# Shaping a minibinder against an ABM domain-containing protein

Our target is an ABM domain-containing protein from Sordariales.

Target sequence: MKFLALFLSTLLPFSNALGSRSTSASPYGVSLQATIQVAPENATRFIEIAKPIVAVPLCHFFELYQSLEDPGVISWVENWDATAEWLVNVQLPKEYYKGYLEATEPMYIRPREMKIVNRVGPPFAFYKSWNREA

Starting binder: LKELLKTTDDAIEALIDIAQFGGTIEELKDILEVLEEKYEESKAAGDETKVAQEGSAIGMTKDNIEDYKAEERAAAQ

Structure prediction before any mutation:
Amino acid sequence: MKFLALFLSTLLPFSNALGSRSTSASPYGVSLQATIQVAPENATRFIEIAKPIVAVPLCHFFELYQSLEDPGVISWVENWDATAEWLVNVQLPKEYYKGYLEATEPMYIRPREMKIVNRVGPPFAFYKSWNREA
Amino acid sequence: LKELLKTTDDAIEALIDIAQFGGTIEELKDILEVLEEKYEESKAAGDETKVAQEGSAIGMTKDNIEDYKAEERAAAQ
């Protein structure tokens, strides 16, 4: 927490090195990608606690994944039609994340991994509706 | 709307639908009222998972309401 906050607060000075190697902001927005690990017996409880966080109207894609090898390893993707600066400075500090974080962080076996990346965009953003019948 | 929201899951699904397809401040206020009732019931029952789930949903519903109010103010300018 302190290292993440310190890293973010000093991002602008280091952004000359990281930002110059990173491209300019994508017109297709950003993706936040996260992975956590809980004890396998807590995986269902984590997913239940996390369910409300999909109710964010400005996030236009959300998908949650569970590892085939370890049911306690859970990851997800959030796609935002927004800049990384907006996501970090406006969305992520919202107070309603505190309850979710307080309930879920004690369950983690190791620290949450999180990264924010530019979306490359079409043709690499494709989704086909499920329409197979049983 | 409140009469259709019998469980916490019903209320959260309604909130998610509004996030995806839009809704009204009145619908969000109805969802909030149901969630606050379920939150108190879950606290009394000692259901820590439901308390955490309902607490997050309450916060998100309140933020949605404020976002809708901010959009209304911006459109009125």
């Amino acid at each position: 927490m302190k290292f993440l906050a310190l890293f973010l607060s000093t991002l602008l000075p280091f952004s000359n090195a990281l930002g110059s190697r990173s491209t300019s902001a994508s017109p297709y927005g950003v993706s936040l990608q996260a992975t956590i690990q809980v004890a396998p017996e807590n995986a269902t409880r984590f997913i239940e606690i996390a369910k409300p966080i999909v109710a964010v109207p400005l996030c236009h894609f959300f998908e949650l994944y569970q590892s085939l090898e370890d049911p306690g390893v859970i990851s997800w993707v959030e796609n935002w039609d927004a800049t990384a600066e907006w996501l970090v400075n406006v969305q992520l500090p919202k107070e309603y994340y505190k309850g979710y974080l307080e309930a879920t962080e004690p369950m983690y076996i190791r620290p949450r991994e999180m990264k924010i990346v530019n979306r490359v965009g079409p043709p690499f953003a494709f989704y086909k509706s499920w329409n197979r019948e049983a | 709307l409140k009469e259709l929201l019998k469980t916490t899951d019903d209320a959260i699904e309604a909130l998610i639908d509004i996030a995806q397809f839009g809704g009204t401040i009145e619908e969000l206020k109805d969802i909030l009222e149901v969630l606050e009732e379920k939150y108190e019931e879950s606290k009394a029952a000692g259901d820590e998972t439901k308390v955490a789930q309902e607490g997050s949903a309450i916060g998100m519903t309140k933020d949605n309401i404020e976002d809708y109010k901010a959009e209304e103010r911006a459109a009125a300018q």

Every structure and every effect on binding here comes from computation, not experiment.

## 1. Q53S

We begin in the binder's third helix, where Q53 hydrogen-bonds to the backbone of target E48 and rests against E48 and P52. Swapping in serine leaves the prediction level with the reference, our best design so far. Serine keeps the hydrogen bond but loses the packing, which seems dispensable here. We keep Q53.

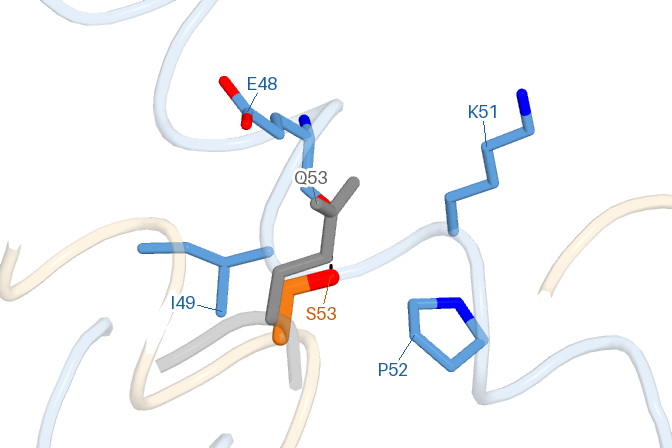
Q53S near target E48, I49, K51 and P52, with the old side chain gray, the new one orange and target residues blue. In every panel, a dashed line is a polar contact in that particular model; the description keeps to bonds found in a majority of the models.

## 2. D67Q

Further along that helix, D67 has no lasting contact with the target. With glutamine, the variant roughly ties in the prediction. Q67 reaches target P57, but binder I16 loses target A55, and the reference stands.

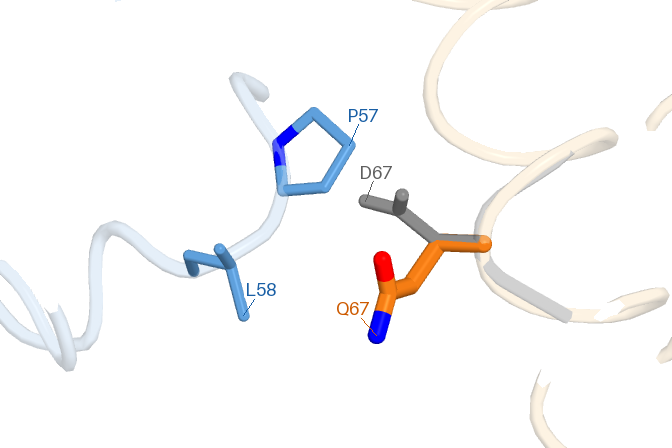
D67Q near target P57 and L58, with the old binder overlaid on the new pose.

## 3. N64Q

Binder N64, also in helix 3, hydrogen-bonds to the backbone of target A55 and touches P57. We lengthen it to glutamine, and the variant comes out ahead in the prediction. Q64 keeps both contacts, while binder M60 gains A55. Perhaps the longer amide lets its neighbor settle better. This becomes our reference.

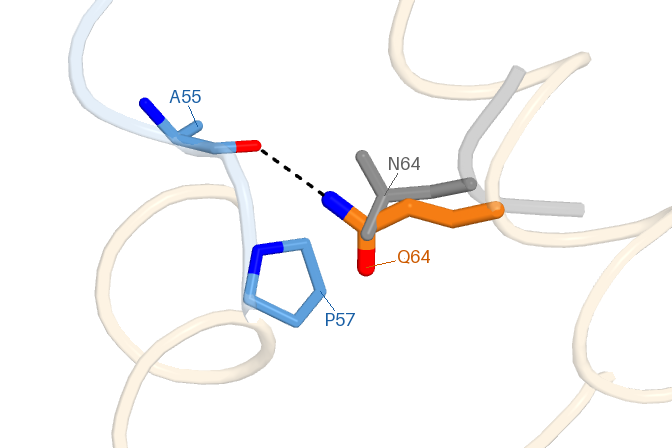
N64Q beside target A55 and P57.

## 4. M60Q

Now take M60 itself, lying against target P52, I53, A55 and Y96. The swap to glutamine comes out behind in the prediction. Q60 hydrogen-bonds to the P52 backbone and still touches P52 and Y96, but loses I53 and A55. A polar amide probably suits this greasy surface less well, so methionine stays.

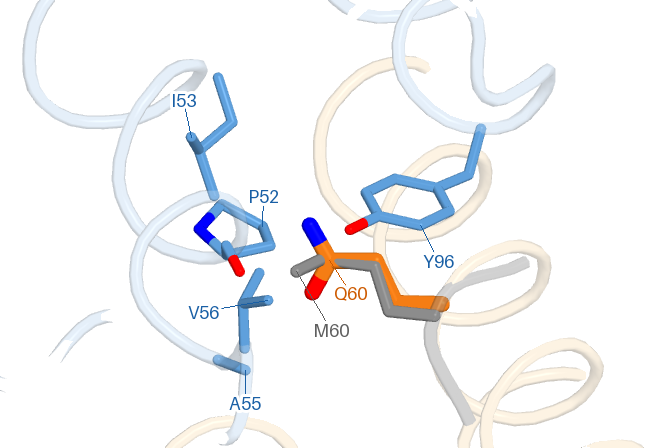
M60Q among target P52, I53, A55, V56 and Y96.

## 5. E13S

Over in helix 1, binder E13 forms a salt bridge with target K51. Serine makes no real difference to the prediction. S13 has no steady partner, but binder D9 takes over the bridge, which may cover the loss. We leave the swap aside.

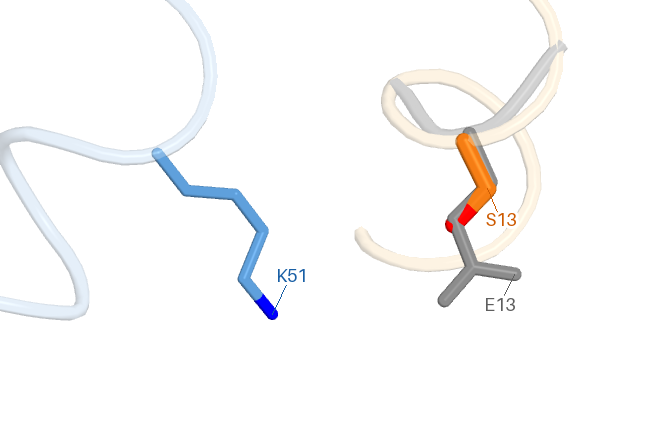
E13S beside target K51.

## 6. I16T

One turn along, binder I16 sits against target V54 and A55. Try threonine, and the prediction holds about even. T16 keeps V54 and loses A55, while the K51 bridge again passes from binder E13 to D9. A smaller, more polar residue seems tolerable here, but the reference is unchanged.

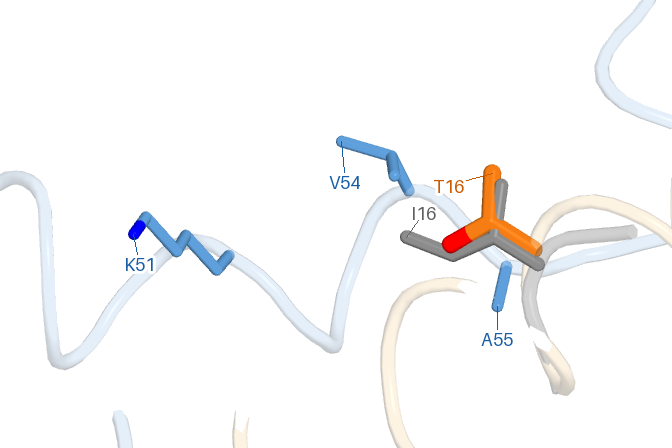
I16T near target K51, V54 and A55.

## 7. L15P

Next door, binder L15 leans on target A55, and we swap it for proline. This variant falls behind in the prediction, with no reliable bound arrangement. Proline cannot donate the backbone hydrogen bond a helix needs, so it likely disturbs helix 1. Leucine stays.

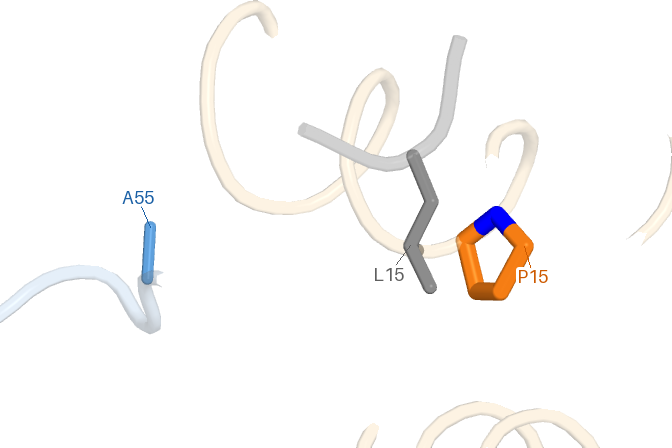
L15P beside target A55.

## 8. D9W

In the reference, D9 of helix 1 only grazes target K51. With tryptophan there, the design comes out behind in the prediction. Its placement on the target is too uncertain to read contacts from, though the bulky ring may be hard to accommodate. We drop it.

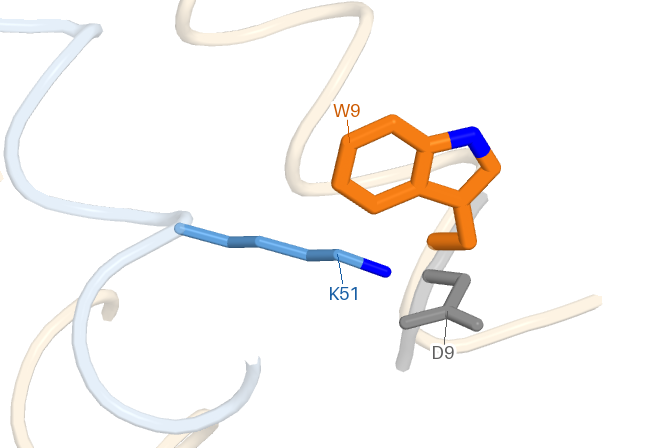
D9W beside target K51.

## 9. D9Q

What about glutamine in place of that same D9, at the fringe of target K51? The prediction is essentially unchanged. Q9 hydrogen-bonds to K51, so a polar partner seems adequate without a negative charge. We retain D9.

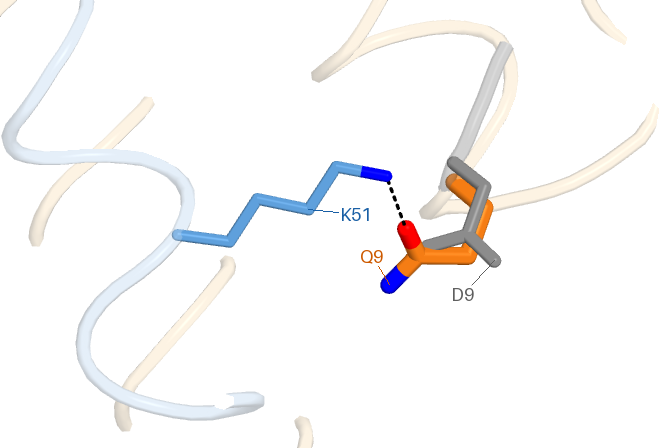
D9Q beside target K51.

## 10. M60S

We return to binder M60, against target P52, I53, A55 and Y96, and try serine. It comes out behind in the prediction. S60 touches Y96 and hydrogen-bonds to the A55 backbone, but the other packing is gone. As with glutamine, a hydrogen bond apparently cannot repay lost nonpolar contact. M60 remains.

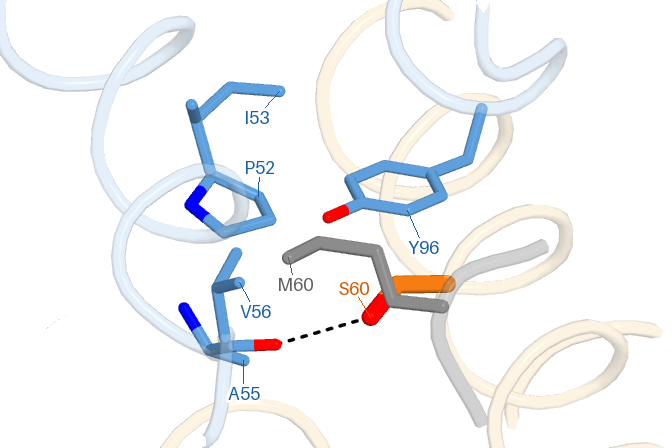
M60S among target P52, I53, A55, V56 and Y96.

## 11. S56F

One turn earlier in helix 3, binder S56 hydrogen-bonds to the backbone of target Y96 and Y100. Phenylalanine puts the variant ahead in the prediction. The ring gives up those bonds and nestles among target P52, I53, V56, Y96, Y97 and Y100, probably filling a hydrophobic pocket that serine left open. Binder Q53 also gains contacts, while L15 loses A55 and the K51 bridge shifts to D9. We carry F56 forward with Q64.

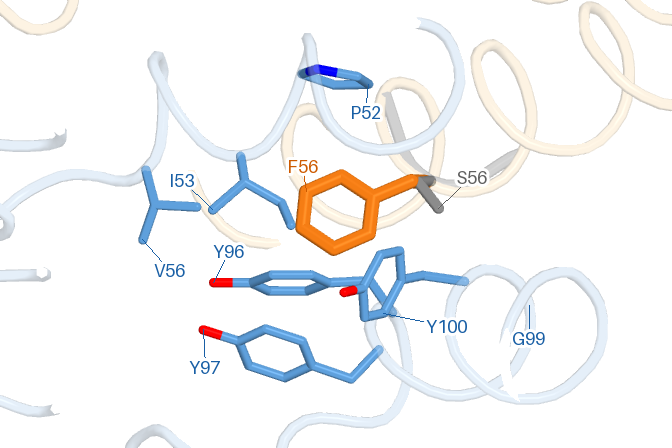
S56F among target P52, I53, V56, Y96, Y97, G99 and Y100.

## 12. E66K

Binder E66, late in helix 3, has no steady partner on the target. Reversing its charge with lysine leaves the prediction about level. K66 finds no partner either, which likely explains the indifference. The reference stands.

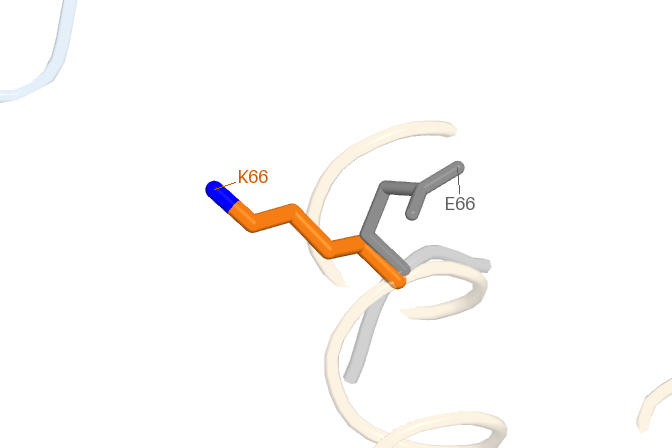
E66K, with no target residue near enough to draw.

## 13. D63G

Nearby, binder D63 forms a salt bridge with target K94 and touches Y96. We strip it to glycine, and the prediction is a near tie. The bridge disappears and G63 merely brushes Y96. Either the bridge contributes little, or gains elsewhere, such as binder L15 regaining target A55, compensate. We keep D63.

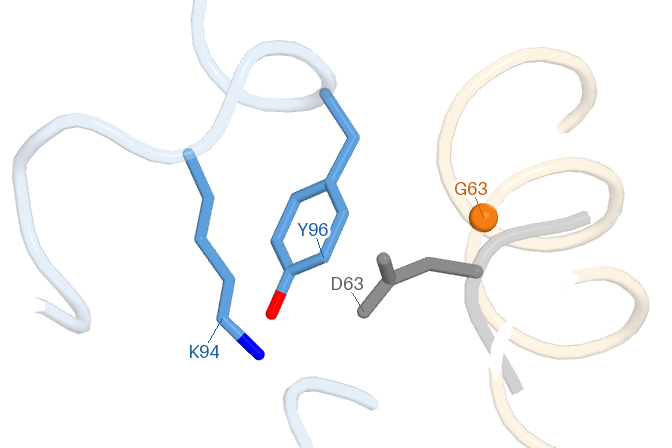
D63G near target K94 and Y96.

## 14. M60G

In the current reference, binder M60 lies against target A55, V56, P57 and Y96. Glycine here comes out far behind in the prediction. G60 hardly reaches P57 and Y96. Removing the side chain probably leaves a gap in the interface and may loosen the helix, so we hold on to methionine.

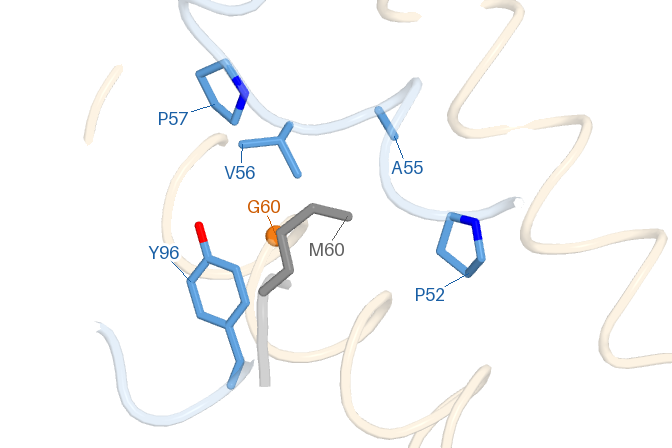
M60G among target P52, A55, V56, P57 and Y96.

## 15. I16K

Back in helix 1, we swap I16, against target V54 and A55, for lysine. The variant comes out ahead in the prediction. K16 touches the same residues, presumably through its hydrocarbon stem. Meanwhile binder L15, A19 and A57 gain target A55, P57 and P52, respectively. The benefit may come from better overall seating, as no new salt bridge appears. This is our new reference.

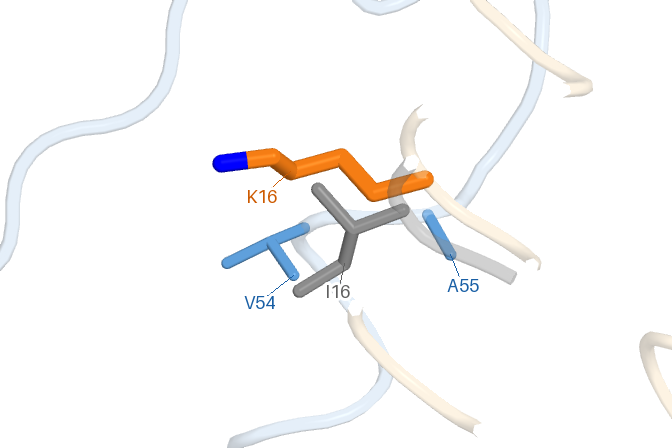
I16K beside target V54 and A55.

## 16. A52L

Binder A52, in helix 3, touches target I49. With leucine, the prediction stays about even. L52 keeps I49 and reaches A103, so there seems to be room for bulk but little reward. Alanine stays.

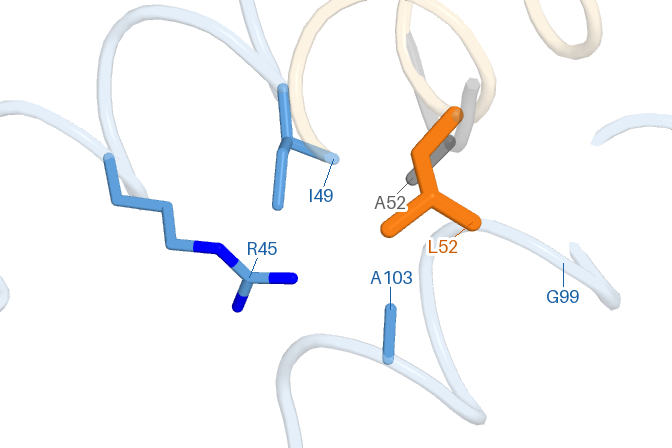
A52L near target R45, I49, G99 and A103.

## 17. K16H

Now we swap binder K16, resting on target V54 and A55, for histidine. In the prediction, it comes out behind. H16 touches the same residues, so the contacts don't explain the drop. Histidine may simply be less comfortable in a helix than lysine. We keep K16.

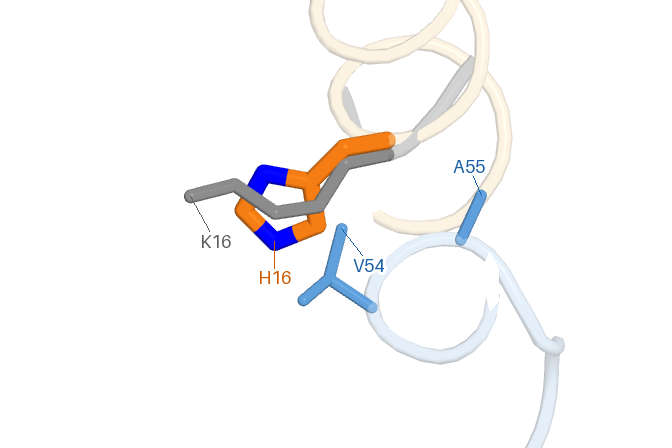
K16H beside target V54 and A55.

## What this target wants

The best design carries N64Q, S56F and I16K. It comes out far ahead of the start in the prediction, with a confidently modelled interface.

Final binder: LKELLKTTDDAIEALKDIAQFGGTIEELKDILEVLEEKYEESKAAGDETKVAQEGFAIGMTKDQIEDYKAEERAAAQ

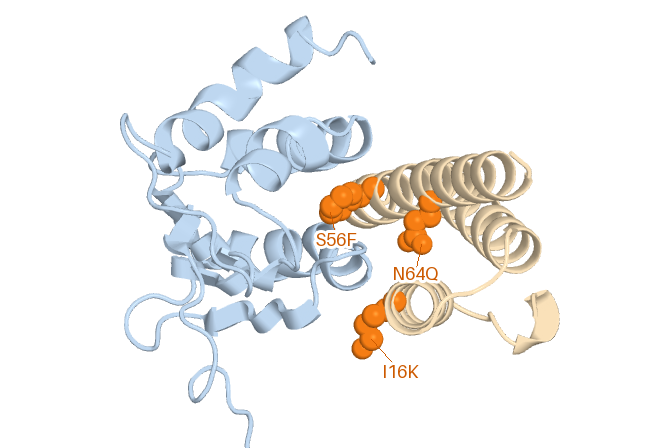
The final complex, with the target pale blue, the binder pale orange and side chains that differ from the start as orange spheres.

The predictions favor a hydrophobic center on the binder's third helix. Position 56 suits an aromatic ring, set among target P52, I53, Y96, Y97 and Y100. Position 60 suits a long nonpolar side chain, with methionine spanning target P52, A55, V56 and Y96.

Around that center, they favor long, flexible side chains: glutamine at binder 64, against target P57, and lysine at 16, against V54 and A55. Binder I12, L15 and A19 add nonpolar contact along target K51 to P57. The salt bridges to target K51 and K94 look negotiable, and the swaps tried at binder 52, 53, 66 and 67 change little.

In the binder, the predictions argue against proline at 15, tryptophan at 9, histidine in place of K16 and, above all, trading the nonpolar bulk at 60 for a polar side chain or none at all.